A nanobody against a gag domain-containing protein from Acereae

The starting design was a nanobody (VHH) of 113 residues, modelled with all three CDRs against a retrotransposon gag domain-containing protein from Acereae. The structures and the effects on binding described here are a prediction model's educated guesses, and none was measured. Numbering runs sequentially along each chain, without an antibody scheme.

The target, possibly a single domain of the protein: MQRNQTDNRNLDPLVELQSPFVARIREAIAHRRFEMPQIPHYEGHSDPMIHMQLYRGLMEVRGASEDVMCKFFPLTLGGTSLKWFNKLKPSSIQNFPQMCREFITRFRGARPLERKPNVLRDIKQGESETLKEYVERFHKEVINLGAYDEENTLEDFIRNIRIC

The starting nanobody: QVQLQESGGGLVQPGGSLRLSCAASGTTFSNLYLGWYRQAPGKERELVASIMSNGYIIYAESVEGRFTISRDNVKNTLYLQMNSLKPEDTAMYYCRDEFTGSWGQGTQVTVSS

This is the structural model for those sequences.
């Protein structure tokens, strides 16, 4: 943590947490049957909107609340994106839509312009396929390819689910 | 029935050091998100530090630079290295699995001359 934390802060016993989340989010817990999905880490150089939509979809089908989705979002971050999250001001994240907007705004310009061919573009949600079924099928195909192309993979996924 | 168990508390002089440990008795931690909390007499329980499996760490400002949270995923043990201890750090210290909400029993840390 590299912020200058002593300039204007009150250091008395009212604990000032370095957490970016308000107390409601910090105290959120997953239900007992919740299992954290395997989500490729966002490293800061691909389309952040697609990463966020994959995260939201996977967490929602497992029954995560929005507060739980906020609390555990940093688990999906690495590299520059995790460093950015570490620098967020204390208690500055009040809900999931706000966190989503801040993440996307921060990393919008990080997209590589290069596109790679892949077969994932043709994996569409079926008319009778639930969101859960589609998410699991799409995720299985991403793993089966053996190489992860984050921008093309997430871009293909996002065409079929609601944006934040 | 299975609980998180803290250890390593005790009485120490100001400026001293202690290392707290937290282990699950007969079960595996959720390896995702673990934290240390403390509760001084007459005060609410407060977060001291937390650590995610990917290395994301939060500290309370009052302990940053003095305390170091760490984890050993092989031993399923959470640690809190506490240096430069102050009387204000006197509290019961608890570990918590932030994913499940489970709490340990607590270990007392007392800093006094």
């Amino acid at each position: 943590m590299q912020r200058n934390q002593t300039d204007n802060r009150n250091l008395d016993p009212l604990v000032e947490l370095q957490s970016p989340f308000v107390a409601r989010i910090r105290e959120a817990i997953a239900h007992r049957r919740f299992e954290m999905p395997q989500i490729p880490h966002y490293e800061g150089h691909s389309d952040p909107m697609i990463h966020m939509q994959l995260y939201r979809g996977l967490m929602e089908v497992r029954g995560a609340s929005e507060d739980v989705m906020c609390k555990f979002f940093p688990l999906t971050l690495g590299g520059t994106s995790l460093k950015w999250f570490n620098k967020l001001k204390p208690s500055s994240i009040q809900n999931f839509p706000q966190m989503c907007r801040e993440f996307i705004t921060r990393f919008r310009g990080a997209r590589p312009l290069e596109r790679k061919p892949n077969v994932l573009r043709d994996i569409k949600q079926g008319e009778s396929e639930t969101l859960k079924e589609y998410v699991e099928r799409f995720h299985k195909e991403v793993i089966n390819l053996g190489a992860y192309d984050e921008e093309n993979t997430l871009e293909d996924f996002i065409r079929n689910i609601r944006i934040c | 029935q299975v609980q998180l168990q803290e250890s390593g508390g005790g009485l120490v002089q100001p400026g001293g050091s202690l290392r707290l440990s937290c282990a699950a008795s007969g079960t595996t931690f959720s390896n995702l998100y673990l934290g240390w909390y403390r509760q001084a007499p007459g005060k609410e329980r407060e977060l001291v530090a937390s650590i995610m499996s990917n290395g994301y760490i939060i500290y309370a400002e009052s302990v940053e630079g003095r305390f170091t949270i760490s984890r050993d995923n092989v031993k399923n043990t959470l640690y809190l290295q506490m240096n430069s201890l102050k009387p204000e750090d006197t509290a019961m210290y608890y570990c918590r699995d932030e994913f499940t909400g489970s709490w340990g029993q607590g270990t007392q840390v007392t800093v006094s001359s």

CDR1 lay against the target's Met36, Lys71 and Phe72. CDR2 covered a largely helical patch including target Pro74, Leu75, Leu82 and Phe85, while CDR3 reached from target Lys71 to the loop around Ala30. From the framework, binder Glu61 made a salt bridge with target Arg9.

The first step was Y33P/F99H. Binder Tyr33 had rested on target Lys71 and Phe72, and binder Phe99 among target Ala30, Phe34, Met36 and Phe72. The variant ranked far lower than the start and could not be placed reliably. Losing hydrophobic packing at both sites is a plausible cause, though the two mutations cannot be separated.

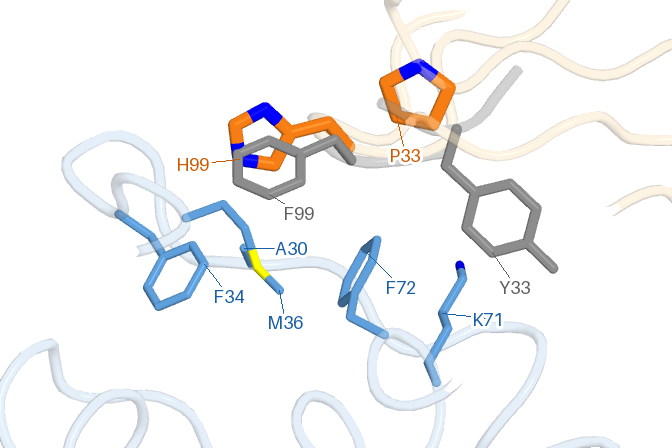
Y33P/F99H laid onto the earlier pose, with old side chains gray, new ones orange, and target residues, including Phe34, Lys71 and Phe72, blue. Each close-up shows one of several predicted models, with close polar atoms joined by dashes; some don't hold up in repeat predictions, and the text doesn't count them.

L32G removed a CDR1 side chain that leaned on target Met36. Predicted binding was reduced, and the pose became uncertain. Glycine probably gave up the contact and loosened the loop as well.

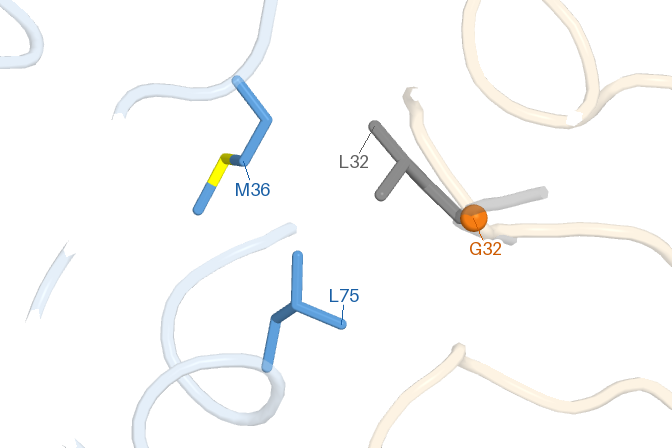
L32G beside target Met36 and Leu75.

R96K changed a CDR3 arginine lying close to the like charge of target Lys71. It underperformed in silico, with no dependable pose. Lysine keeps that positive charge, and the contacts do not explain why arginine was preferred.

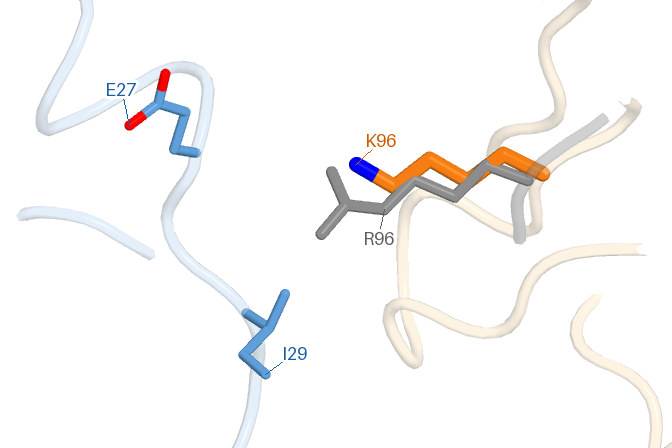
R96K with target Glu27 and Ile29.

L32I/Y33L altered the CDR1 pair touching target Met36, Lys71 and Phe72. It was predicted to be harmful, and no clear arrangement emerged. Both replacements are hydrophobic, so shape may matter here as much as greasiness.

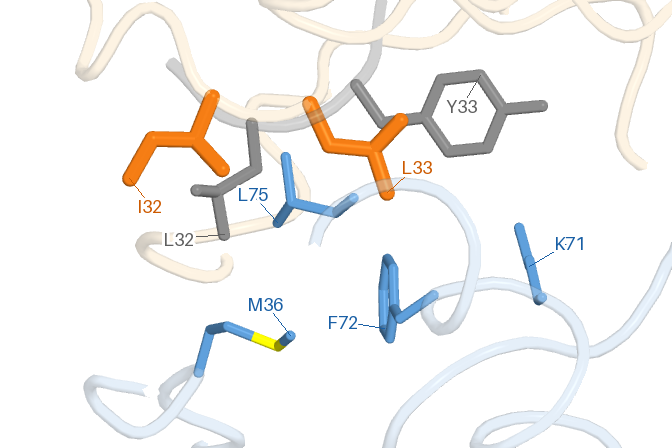
L32I/Y33L with target Met36, Lys71, Phe72 and Leu75.

G101R replaced a CDR3 glycine that just brushed target Ile29. Predicted binding was sharply reduced, leaving no trustworthy pose. There may be little room for arginine, or the loop may rely on glycine's backbone freedom.

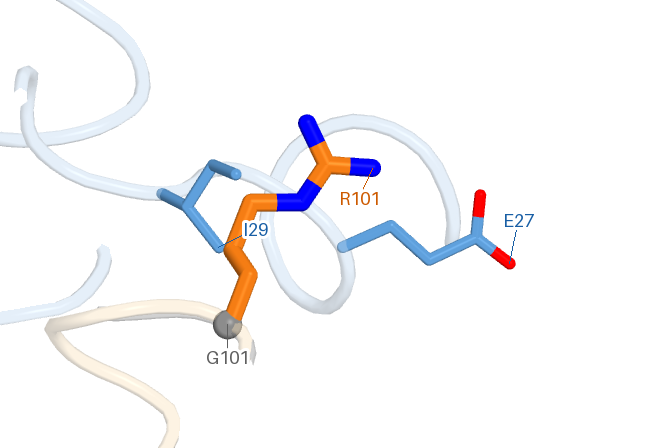
G101R laid onto the earlier pose, near target Glu27 and Ile29.

I58A shortened the CDR2 side chain lying against target Gln18 and Ser19. The variant ranked lower and its placement was unsure. Presumably a methyl group was too small to maintain that packing.

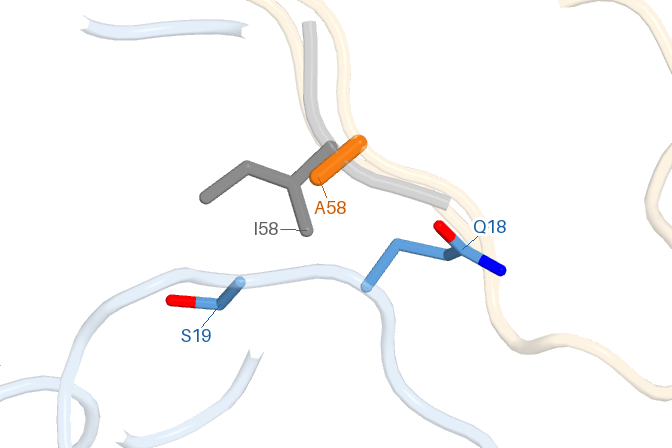
I58A beside target Gln18 and Ser19.

Y33I exchanged the ring on target Lys71 and Phe72 for a branched aliphatic group. This was predicted to diminish binding. No firm pose was available, but a flat ring may fit best against a phenylalanine and the hydrocarbon stem of a lysine.

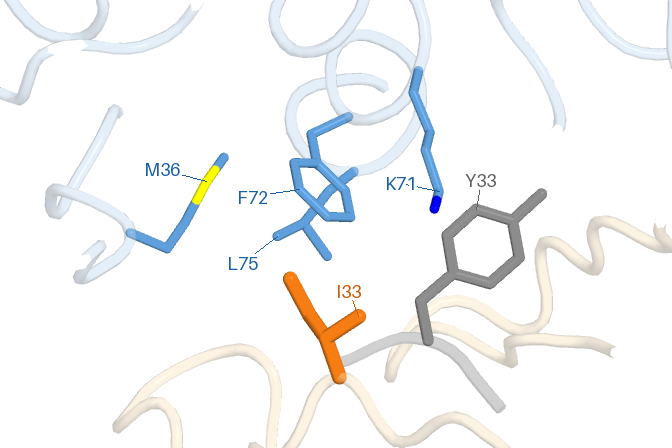
Y33I with target Met36, Lys71, Phe72 and Leu75.

L32Y/Y33H put a ring where leucine had met target Met36, and a smaller ring where tyrosine had met target Lys71 and Phe72. The pair underperformed in silico and gave no settled interface. Crowding at the first position or thinner packing at the second could account for it.

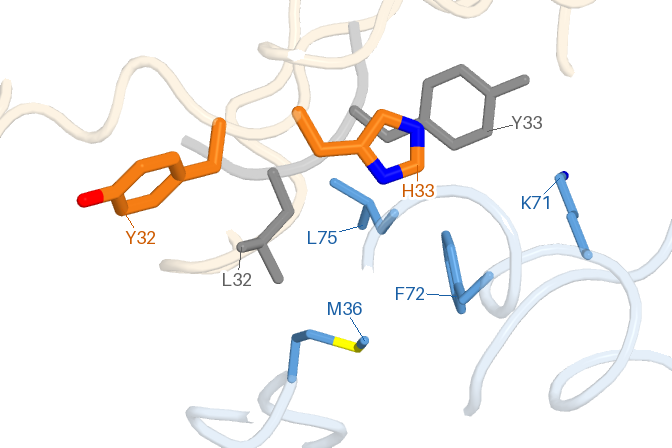
L32Y/Y33H with target Met36, Lys71, Phe72 and Leu75.

Y33V/N54L/Y56L/I57Y changed Tyr33 along with part of CDR2. Binder Asn54 had hydrogen-bonded to the backbone of target Pro74, Leu75 and Leu77, and binder Tyr56 had nestled against target Pro74, Leu82, Phe85 and Asn86. Binder Ile57 had no lasting contact. The variant ranked far lower, without a credible pose. Leucine's side chain cannot form hydrogen bonds, which is one of several possible reasons.

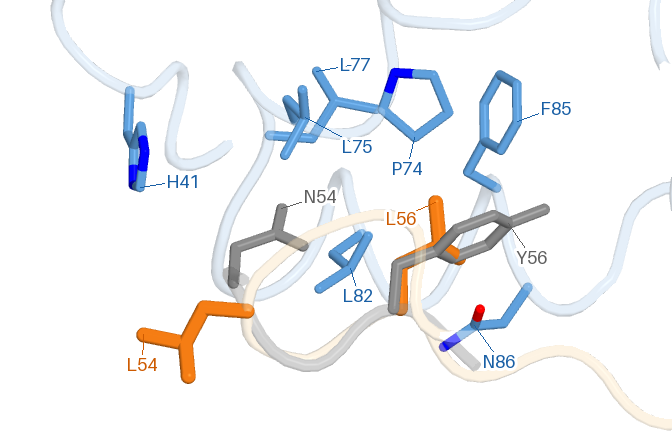
N54L and Y56L laid onto the earlier pose, with target Pro74, Leu75, Leu77, Leu82 and Phe85.

L32N/Y59I/T100E/G101S changed the leucine on target Met36 and three peripheral residues. Binder Tyr59 had grazed target Leu17 and Gln18, and binder Thr100 and Gly101 had grazed target Ile29. Predicted binding was reduced, and the new contacts could not be read with confidence. A polar residue facing methionine may have contributed.

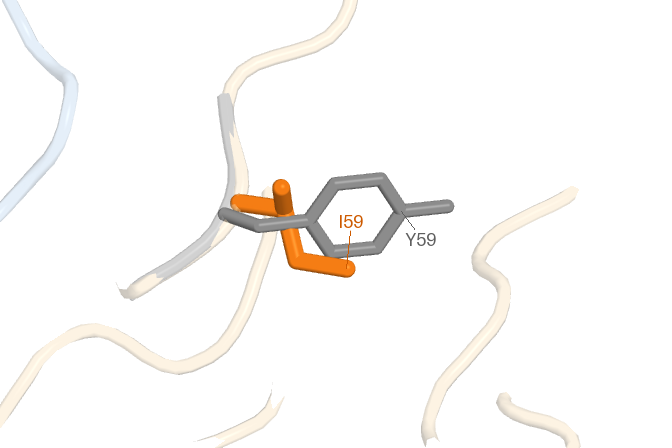
Y59I laid onto the earlier pose, with no target residue near enough to draw.

N54E/Y56R put charges at the CDR2 positions that held the target backbone around Leu75 and the patch around Phe85. It was predicted to be very harmful, and the complex was poorly defined. Glutamate cannot donate hydrogen bonds as asparagine does, and burying charges on this mostly nonpolar surface was probably costly.

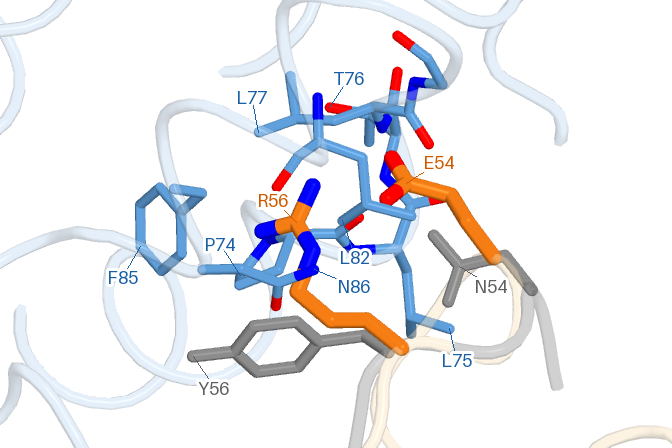
N54E/Y56R laid onto the earlier pose, with target Pro74, Leu75, Leu77, Leu82 and Phe85.

T100F enlarged a CDR3 residue that only skimmed target Ile29. It outperformed the starting design in silico and became the running best. Binder Phe100 lay against target Arg32, whose long side chain and flat charged tip suit an aromatic partner, so the mutation likely turned a marginal position into a useful contact.

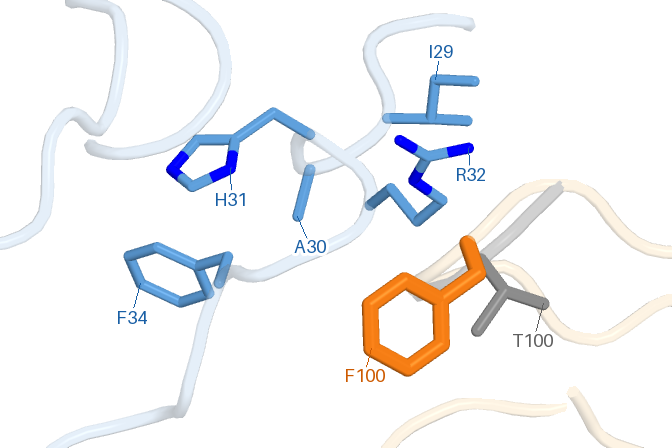
T100F with target Ile29, Ala30, His31, Arg32 and Phe34.

Y56F took the hydroxyl off the ring facing target Pro74, Leu82, Phe85 and Asn86. Predicted binding was essentially unchanged, and the running best kept its tyrosine. Phenylalanine held the same partners and added target Pro20, while binder Glu64 lost a hydrogen bond to target Gln18. The ring seems to do most of the work here.

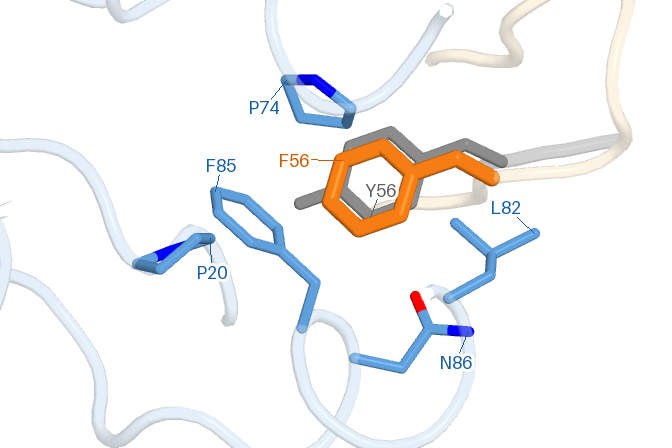
Y56F among target Pro20, Pro74, Leu82, Phe85 and Asn86.

Y59S/F99I replaced a tyrosine in light contact with target Glu16, Leu17 and Gln18, and the phenylalanine set among target Ala30, Phe34, Met36 and Phe72. The pair was predicted to boost binding and was carried forward. In a shifted pose, binder Ser59 made a main-chain hydrogen bond with the backbone of target Leu17, and binder Ile99 kept the backbone bond to target Ala30 and the packing against Phe72. Binder Glu64 lost its bond to target Gln18 here too. The smaller serine may have let the backbones approach, but neither mutation was tested alone.

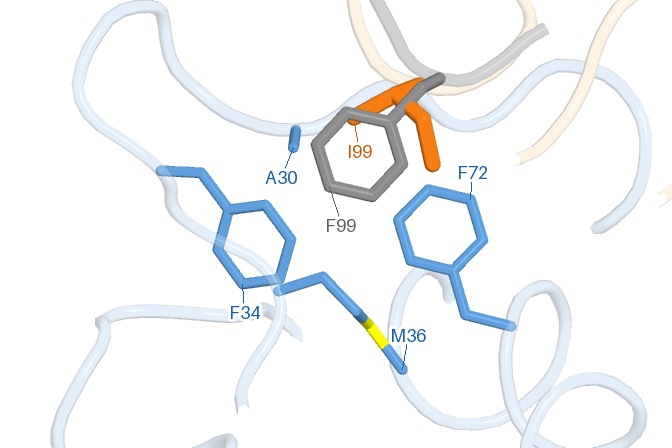
F99I with target Ala30, Phe34, Met36 and Phe72.

L32V/Y33G trimmed the CDR1 side chains covering target Met36, Lys71 and Phe72. The variant ranked far below the running best and had no reliable pose. Removing so much side chain probably left that surface uncovered.

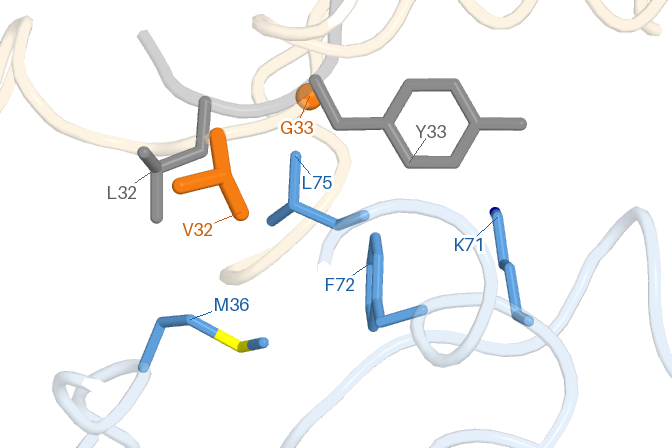
L32V/Y33G with target Met36, Lys71, Phe72 and Leu75.

E98W replaced the CDR3 glutamate that held target Lys71 through a salt bridge and a backbone hydrogen bond. It was predicted to diminish binding greatly, and the placement became doubtful. The glutamate probably balanced the neighboring positive charges of target Lys71 and binder Arg96, although tryptophan's bulk could also be responsible.

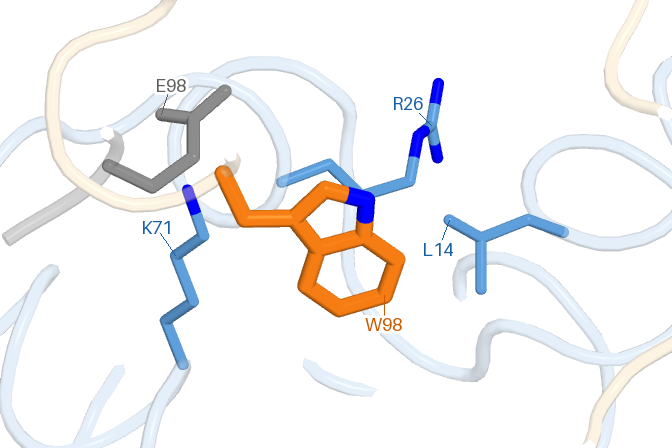
E98W with target Leu14, Arg26 and Lys71.

Y56N/S59T changed the ring on the target's Pro74 and Phe85 patch, and the serine bonded to target Leu17. It underperformed the running best in silico. Binder Asn56 touched target Leu82 and hydrogen-bonded to Asn86 but no longer covered Pro74 or Phe85, and binder Thr59 only brushed target Leu17 and Gln18. The new hydrogen bond apparently did not repay the lost packing and backbone bond.

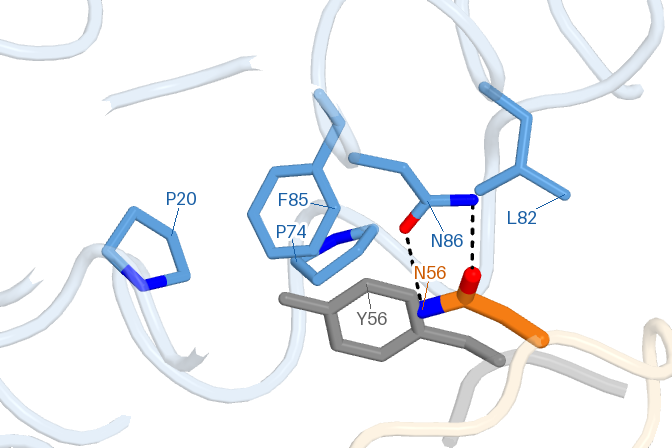
Y56N among target Pro20, Pro74, Leu82, Phe85 and Asn86.

I57L/I58T/I99M/F100H altered two loops. In the binder, Ile57 had no steady partner, Ile58 touched target Gln18 and Ser19, Ile99 touched target Phe72, and Phe100 by now lay on target His31 and Arg32. Predicted binding was improved, making this the running best. The pose shifted again, with binder Leu57 grazing target Asn10, Leu14 and Leu17, and binder Thr58 staying on target Ser19. Binder Met99 reached target Phe34 as well as Phe72, while binder His100 kept target Arg32 and hydrogen-bonded to the backbone of Phe34. Elsewhere, binder Met52 gained target Phe72, binder Ser59 gained target Leu14, and binder Asn54 recovered its bond to the backbone of target Leu75. A closer CDR3 fit is a reasonable explanation, but the credit belongs to the set.

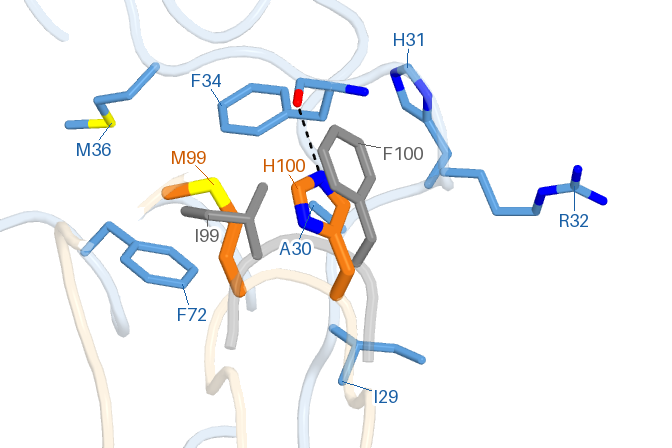
I99M and F100H with target Ala30, Arg32, Phe34, Met36 and Phe72.

That design, I57L/I58T/Y59S/F99M/T100H relative to the start, was the best overall and ranked far higher than the starting nanobody. Its confidently predicted interface also drew on the framework, with binder Gly65 and Phe67 bonding backbone to backbone with target Leu14, and binder Arg71 with target Asn8.

Its sequence: QVQLQESGGGLVQPGGSLRLSCAASGTTFSNLYLGWYRQAPGKERELVASIMSNGYLTSAESVEGRFTISRDNVKNTLYLQMNSLKPEDTAMYYCRDEMHGSWGQGTQVTVSS

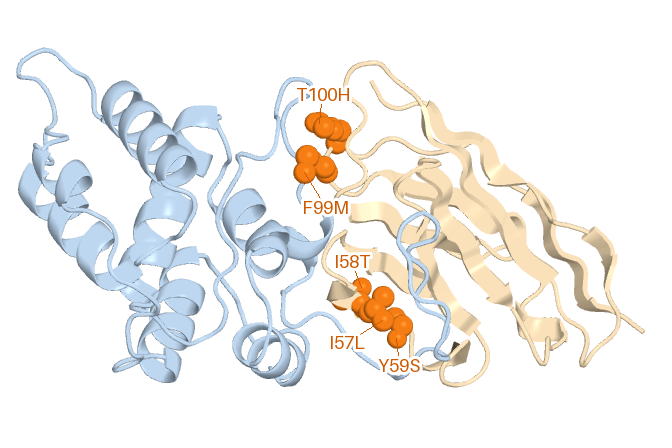
The whole final complex, with the target pale blue, the binder pale orange and the side chains that differ from the start as orange spheres.

Against this target, the predictions favor a binder that covers the nonpolar surface around target Met36, Phe72, Pro74 and Phe85. That means keeping binder Leu32 and Tyr33, since every variant that changed either ranked lower, and a ring at position 56, where tyrosine and phenylalanine did about equally well. They also favor binder Glu98 opposite target Lys71 and, although it was never changed alone, binder Asn54 against the target backbone. Charges at 54 and 56, alanine at 58, lysine at 96 and arginine at 101 are best avoided.

The predicted gains came where the binder meets the target's loops. An aromatic side chain at binder position 100, against target Arg32, has the most direct support. In combinations, the predictions also favor a hydrophobic residue such as methionine at 99, a branched one at 58, and a small serine at 59 whose backbone can pair with that of target Leu17.